# Shaping a nanobody against a Sulfolobaceae metallopeptidase

How can a binder cover a surface where oily and polar groups lie side by side? Burying nonpolar atoms is usually favorable, but polar groups that lose their water need new partners. This site on a metallopeptidase from Sulfolobaceae poses that problem, with an exposed loop beside helices that mix leucine and isoleucine with histidine and glutamate.

Target sequence: MRMRKLKLVCNEKINLMPSFGIMTDIVTEELKEELRKKLGREIPNVSVEFVNYLPPQVLAYVRANDYTIYVNYEQYMRAKRMGYEYEYLYVILLHEYLHVVGIADEREVRRIDLEMVRDKFGENSTAYKIALNLADPRDIYLNESQRLGGKPNTFM

Starting nanobody (VHH) sequence: QWQLVESGGGLVQAGGSLRLSCTASGRTISTNAMGWYRQTAGNEREWVAYISRRGSTDYADSVKGRFTISRDNAKNTVYLQMNSLKPEDTAVYYCAAYEYYGGSDYGIPREISWGQGTPVTVSS

The two are predicted to dock like this:
């Protein structure tokens, strides 16, 4: 299977085997339905594209006015080789989907992400550990006026 | 709303050095991780260097040991020092700012903002 990005500023898409497309379709359709039930409204479709131009510290991103989720290919492949492809995609794509559906409050996004992941995979799961590292609220509220309770875990 | 403006590009002989600057206006960079990318004619834009809010750095393998990213938050500017330049380094160089949720330096940025680019040509 061959995927191309038509934007001149955007990078060459990595040619993908059909199995990559199937897993992202499974996860995005599952998330769409789960979010429809949770939010009680129509949920837009998203596209997922794997890109090779991101630094290791950037797992994924979205652009304004664009319902495409851009996923760091090398970080995804690391998760896949470690045996947690589904969990990784679920957590990463859920996080971006919450922004796509217009939840602007970062604390709320992180709370919902953690709740859905815990409910689906459990607190002892790899998925929950991934979600905790992405959704540590102490980075939002750590400023000069607050005491630190502990450091968040990072994959840096 | 902010703007990123690159400068310092130009023509240089192989083996030479250049220092690129990227100055932000409209917002401070102190709460952002920053990066440099480059794009050659007929090719895709590629990541070159990354610097966290706290100054931790990472580099693409092709430039490791030759390029150094640094930041000066007081001047709202990030730099790319390019040494031992090769013809393969010829590209348009772009500055990037990463906005992470909660001021993080890792994971999923809400947005990546781009500069307009500064061309670098390395002659043999």
């Amino acid at each position: 299977m061959r995927m191309r990005k038509l934007k001149l500023v955007c990078n060459e898409k990595i040619n993908l085997m059909p199995s990559f497309g199937i897993m992202t379709d499974i996860v995005t359709e599952e998330l769409k339905e789960e979010l429809r039930k949770k939010l009680g409204r129509e949920i837009p479709n998203v596209s997922v594209e794997f890109v090779n131009y991101l630094p290791p510290q950037v797992l994924a991103y979205v652009r304004a006015n664009d319902y495409t989720i851009y996923v760091n290919y090398e970080q995804y492949m690391r998760a896949k080789r470690m045996g947690y492809e589904y969990e990784y995609l679920y957590v990463i794509l859920l996080h971006e989907y919450l922004h796509v559906v217009g939840i602007a409050d970062e604390r709320e996004v992180r709370r919902i992400d953690l709740e859905m992941v815990r409910d689906k995979f459990g607190e002892n799961s790899t998925a929950y550990k991934i979600a905790l590292n992405l959704a540590d609220p102490r980075d939002i509220y750590l400023n000069e006026s607050q005491r630190l309770g502990g450091k968040p875990n990072t994959f840096m | 709303q902010w703007q990123l403006v690159e400068s310092g590009g130009g023509l240089v002989q192989a083996g030479g050095s250049l220092r690129l600057s990227c100055t932000a206006s409209g917002r401070t960079i102190s709460t952002n991780a920053m990066g440099w990318y480059r794009q050659t004619a007929g090719n895709e834009r590629e990541w070159v260097a990354y610097i966290s809010r706290r100054g931790s750095t990472d580099y693409a393998d092709s430039v490791k040991g030759r390029f150094t990213i640094s930041r000066d938050n007081a001047k709202n500017t990030v730099y790319l020092q390019m040494n031992s330049l090769k013809p393969e380094d010829t590209a348009v160089y772009y500055c990037a700012a990463y906005e992470y949720y909660g001021g993080s330096d890792y994971g999923i940025p809400r947005e990546i903002s781009w500069g307009q680019g500064t061309p670098v040509t390395v002659s043999s």

All structures and binding outcomes here are computed predictions, not measurements. Numbering is sequential along each chain and follows no antibody scheme.

At the start, the binder's framework Trp47, CDR2 Tyr50 and Asp58, and several CDR3 residues meet the target loop from Leu54 to Ala60. CDR3 also reaches the helices through Tyr101 and Ile108. Each candidate makes replacements in the working design, the best binder so far, and is compared with it.

## G107L/I108V

If we swap in G107L/I108V, does the binder's predicted hold change?

Result: Yes, it weakens. In the working design, CDR3 Gly107 forms backbone hydrogen bonds with target Gln57 and Leu59, while Ile108 nestles among target Ala60, Ile92, His95, Glu96 and Leu134. The candidate has no reliable pose. Leucine may disturb the backbone pairing, or valine may underfill the pocket, but the two effects cannot be separated.

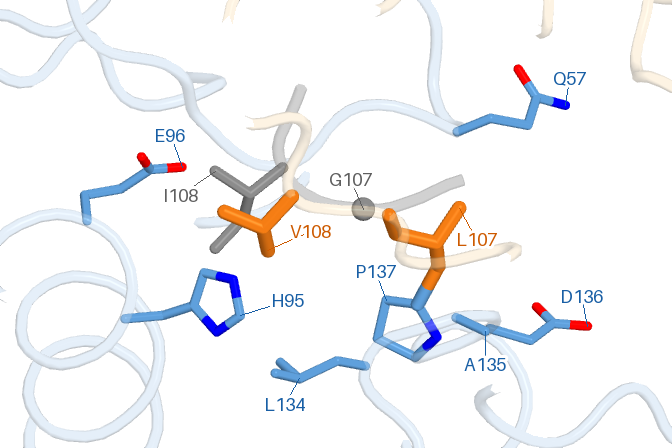
G107L/I108V, with old side chains gray, new ones orange and target residues, including Gln57, His95 and Leu134, blue. Here and below, any dashes link polar atoms that lie close in one sampled model; some don't hold up in repeat predictions, and the text doesn't count them.

## Y101W

Would Y101W make predicted binding worse or better?

Result: Worse. CDR3 Tyr101 lies against target His95, His99, Glu106 and Arg110, hydrogen bonding to His99 and, through its backbone, to that arginine. The candidate cannot be placed with confidence. Tryptophan is larger and lacks the hydroxyl, so it may fit this polar patch poorly.

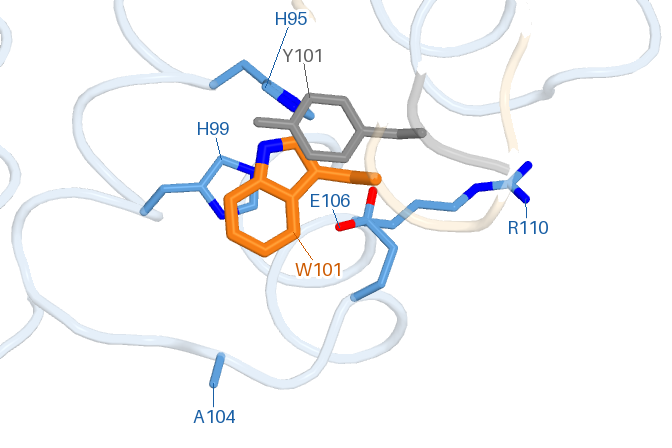
Y101W beside target His95, His99, Glu106 and Arg110.

## Y98K

If Y98K were made, would the binder be expected to lose grip?

Result: Yes, its grip is predicted to loosen. CDR3 Tyr98 rests on target Pro55 and Val58. No dependable pose emerges with lysine, but a flexible, charged chain is plausibly a poor substitute for a ring against two nonpolar residues.

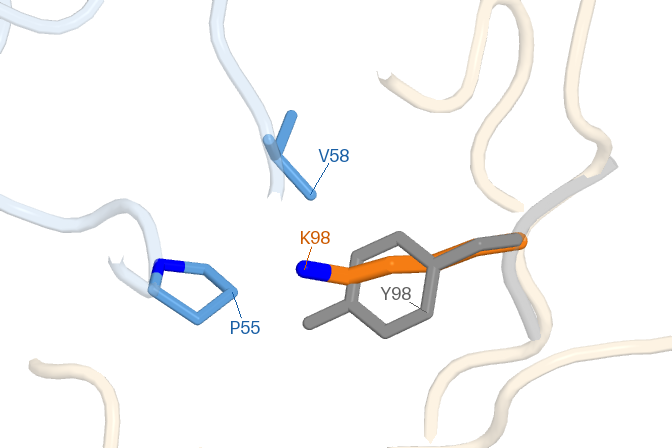
Y98K laid onto the earlier design's pose, near target Pro55 and Val58.

## E111V

Does swapping in E111V alter the modelled hold?

Result: Yes, the binder loses hold. CDR3 Glu111 has no steady target contact, and the candidate's placement is uncertain, so contacts do not explain the loss. The starting nanobody remains the working design.

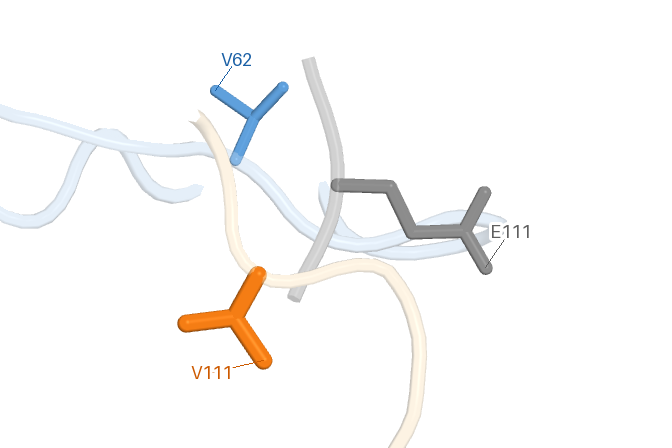
E111V laid onto the earlier design's pose, near target Val62.

## P109V

Is P109V predicted to make binding worse or better?

Result: Better. CDR3 Pro109 touches only target Val58. Valine keeps that contact, adds target Tyr61 and forms a backbone hydrogen bond with target Ala60. Proline has no amide hydrogen and restricts the chain, so replacing it probably helps CDR3 pair with the target loop. P109V is carried forward.

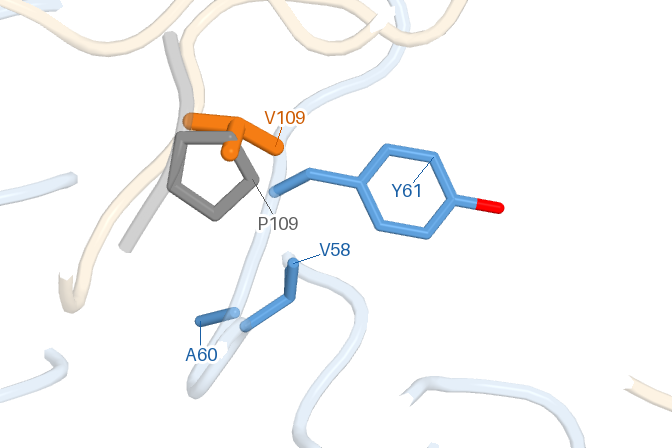
P109V beside target Val58, Ala60 and Tyr61.

## V109H

Would a V109H candidate be expected to lose grip?

Result: Yes, its predicted grip loosens. Valine's contacts with target Val58, Ala60 and Tyr61 give way to a histidine that only grazes target Ala64 and His99, and the pose shifts. Binder Tyr37 gains a hydrogen bond to the backbone of target Tyr53, but binder Tyr100, Tyr106 and Ile108 lose contacts with target Gln57, Leu59 and Leu134, respectively. The larger, polar ring seems not to fit where valine does. Val109 stays.

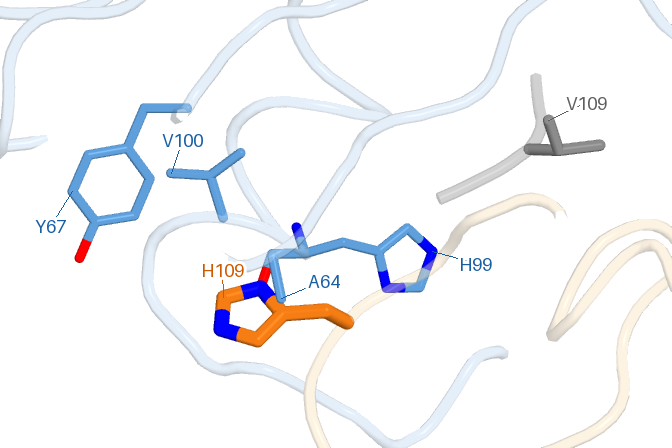
V109H with the old binder laid onto the new pose, near target Ala64, Tyr67 and His99.

## R54Y/Y100R

If we swap in R54Y/Y100R, is the predicted hold any different?

Result: Yes, it is far weaker. CDR2 Arg54 leans on target Tyr141, while CDR3 Tyr100 touches target Val58 and hydrogen bonds to the backbone of target Gln57. The candidate yields no trustworthy pose. A charge beside that valine may be costly, though either replacement could be responsible.

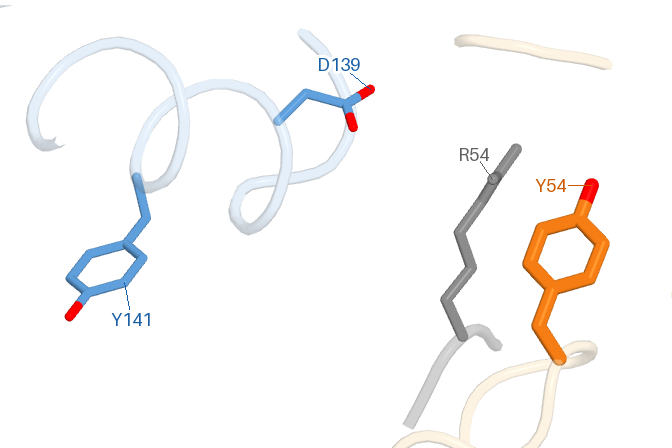
R54Y beside target Asp139 and Tyr141.

## Y100F

Hypothetically, would Y100F make binding worse or better?

Result: Neither, as predicted binding is about the same. Phenylalanine gives up tyrosine's hydrogen bond to the backbone of target Gln57, but its ring lies against that residue and target Val58. This suggests that the hydroxyl is dispensable. The working design keeps Tyr100.

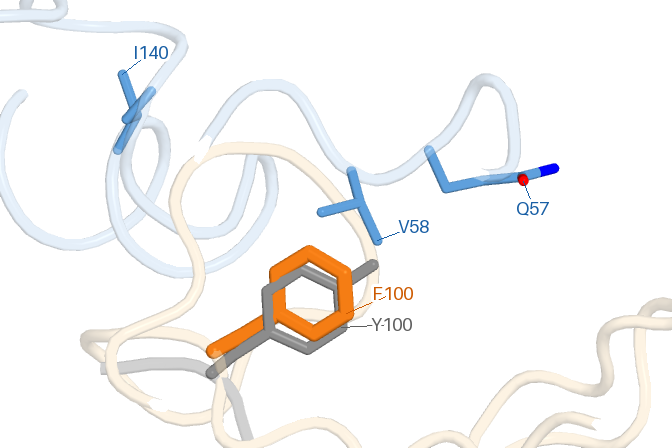
Y100F beside target Gln57, Val58 and Ile140.

## D105Y

If D105Y were made, would the modelled grip loosen?

Result: Yes, greatly. CDR3 Asp105 has no consistent target partner at this stage, and the candidate has no convincing pose, so contacts offer no explanation. Aspartate often stabilizes turns and might help shape CDR3.

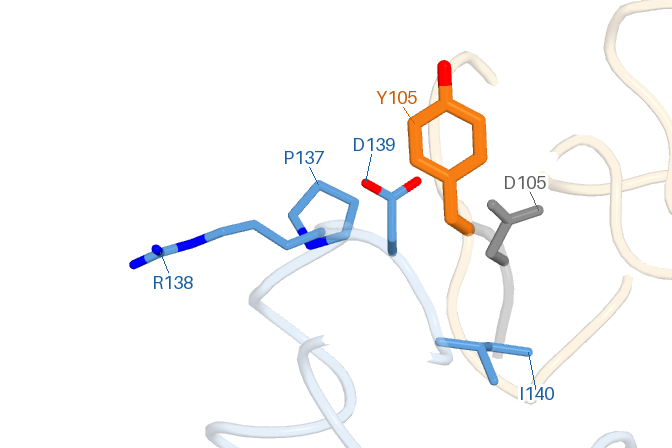
D105Y laid onto the earlier design's pose, near target Pro137, Arg138, Asp139 and Ile140.

## D105T/Y106F

Does swapping in D105T/Y106F change the computed hold?

Result: Yes, it drops sharply. Binder Asp105 still lacks a steady contact, while Tyr106 sits against target Gln57, Leu59 and Ile140. The new contacts cannot be reliably assigned. Losing the aspartate could explain both this result and D105Y, but the missing tyrosine hydroxyl may also matter. Neither replacement is kept.

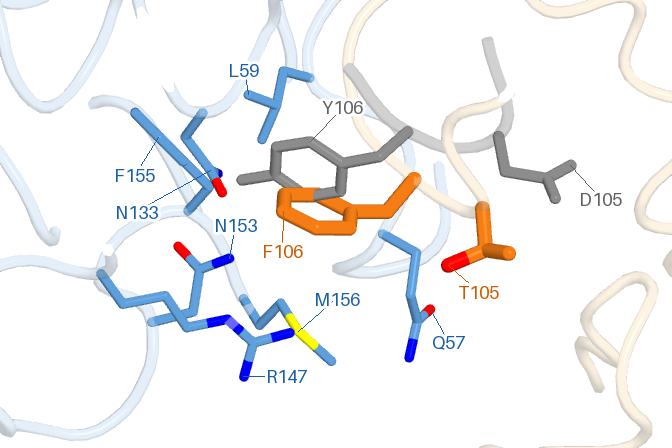
D105T/Y106F with target residues including Gln57, Leu59, Arg147 and Met156.

## I108F

Would I108F leave predicted binding worse or better?

Result: Better. In CDR3, phenylalanine meets the same target residues as isoleucine: Ala60, Ile92, His95, Glu96 and Leu134. The larger ring probably fills this partly nonpolar pocket more completely. Elsewhere, binder Tyr37 and Gly107 gain hydrogen bonds to the backbones of target Tyr53 and Ala60, respectively, while binder Tyr100 loses its bond to target Gln57. I108F joins P109V in the working design.

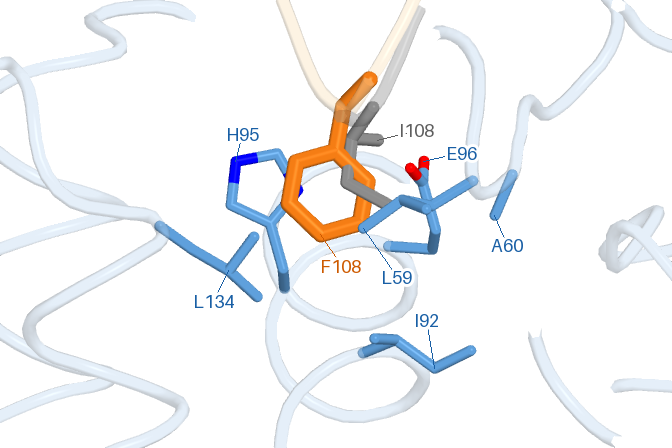
I108F among target Ala60, Ile92, His95, Glu96 and Leu134.

## Y101N/R110H

Would a Y101N/R110H candidate be expected to lose grip?

Result: No, its predicted grip tightens. By now, binder Tyr101 rests on target His99 and Glu106 without hydrogen bonding. Asparagine bonds to both and stays packed against the glutamate, suggesting that a compact amide suits this polar patch. Binder Arg110 only brushes target Val62, and histidine similarly skims target Val62 and Arg63. The contacts point toward Asn101, but neither replacement is tested alone. Both are carried forward.

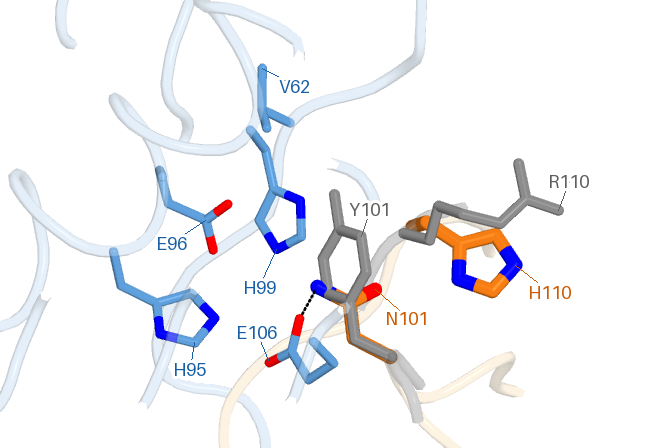
Y101N/R110H with target Val62, His95, His99 and Glu106.

## N101G

If we swap in N101G, does the predicted hold change?

Result: Yes, it becomes much weaker. Glycine removes the amide that bonds to target His99 and Glu106, and no credible pose remains. This supports a role for those hydrogen bonds, although added flexibility in CDR3 may contribute. Asn101 stays.

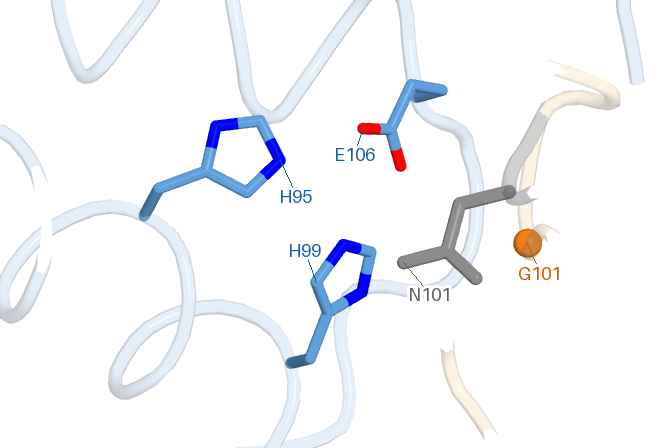
N101G beside target His95, His99 and Glu106.

## Y50L

Is Y50L expected to make binding worse or better?

Result: Far worse. CDR2 Tyr50 lies against target Pro55 and Gln57, whereas the leucine candidate has no well-defined pose. Aromatic faces pack well on proline rings, and a shorter, branched side chain probably cannot offer the same surface.

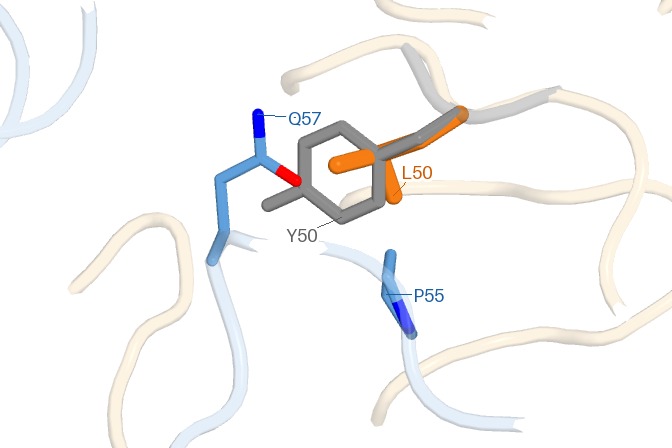
Y50L laid onto the earlier design's pose, near target Pro55 and Gln57.

## R53Y/S104V

If R53Y/S104V were made, would the modelled grip loosen?

Result: Yes, by a wide margin. CDR2 Arg53 grazes target Ile140, and tyrosine instead grazes target Tyr141. CDR3 Ser104 touches target Pro137, a contact that valine keeps while adding Tyr141. Binder Arg54 also gains a salt bridge with target Glu144. These contacts do not explain the loss, a reminder that added contacts need not improve a design. Neither replacement is kept.

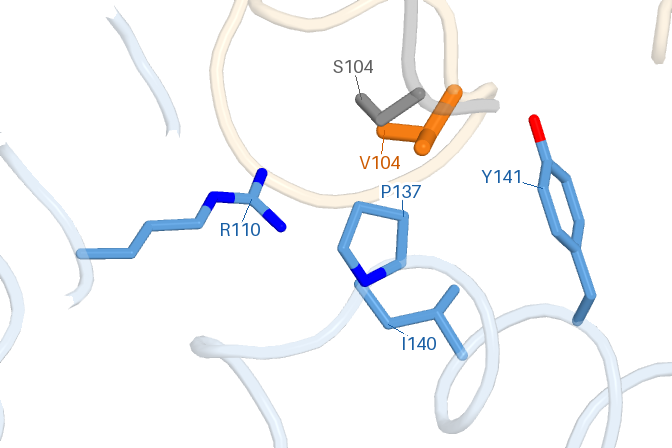
S104V beside target Pro137, Ile140 and Tyr141.

## Y106Q/H110D

Does swapping in Y106Q/H110D alter the predicted hold?

Result: Yes, it falls steeply. CDR3 Tyr106 now spans target Gln57, Leu59, Leu134 and Asn143, while His110 lightly touches target Val62 and Arg63. The candidate's pose is unresolved. Losing a broad ring against two leucines is a plausible cause, but the new negative charge cannot be excluded. The working design is unchanged.

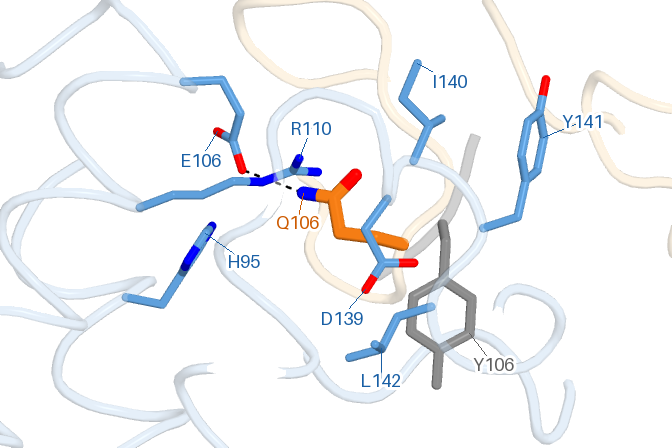
Y106Q with target residues including His95, Glu106, Ile140 and Tyr141.

## The final design

The best design carries Y101N/I108F/P109V/R110H. It is predicted to bind far better than the start, and its interface is modelled with moderate confidence.

Final sequence: QWQLVESGGGLVQAGGSLRLSCTASGRTISTNAMGWYRQTAGNEREWVAYISRRGSTDYADSVKGRFTISRDNAKNTVYLQMNSLKPEDTAVYYCAAYEYNGGSDYGFVHEISWGQGTPVTVSS

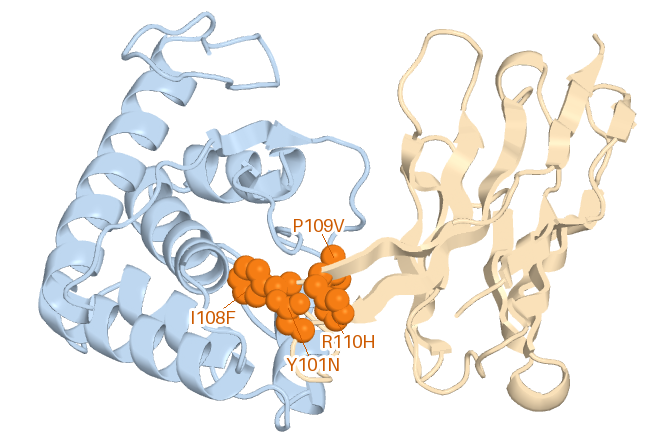
The whole final complex, with the target pale blue, the binder pale orange and side chains that differ from the start as orange spheres.

## What this target wants from a binder

Along the target loop, the predictions favor backbone pairing flanked by nonpolar packing. Binder Gly107 bonds to the backbone of target Gln57, Leu59 and Ala60. Binder Tyr50 and Tyr98 supply rings against target Pro55, and position 100 accepts tyrosine or phenylalanine. At binder position 109, valine is favored over proline or histidine. It still packs against target Val58 and Tyr61 in the final model, although its backbone bond is no longer seen.

At the helices, the predictions favor phenylalanine at binder position 108, in the pocket lined by target Ile92, His95 and Leu134. They also favor a compact hydrogen-bonding side chain at binder position 101, facing target His99 and Glu106, though asparagine's gain is seen only together with R110H.

The replacements to avoid on this evidence are tryptophan or glycine at binder position 101, leucine at 50 and lysine at 98. Binder Tyr106 and Gly107 look worth keeping, although each is changed only as part of a pair. Binder Asp105 and Glu111 also call for caution, since replacing them weakens predicted binding even when they have no steady target contact.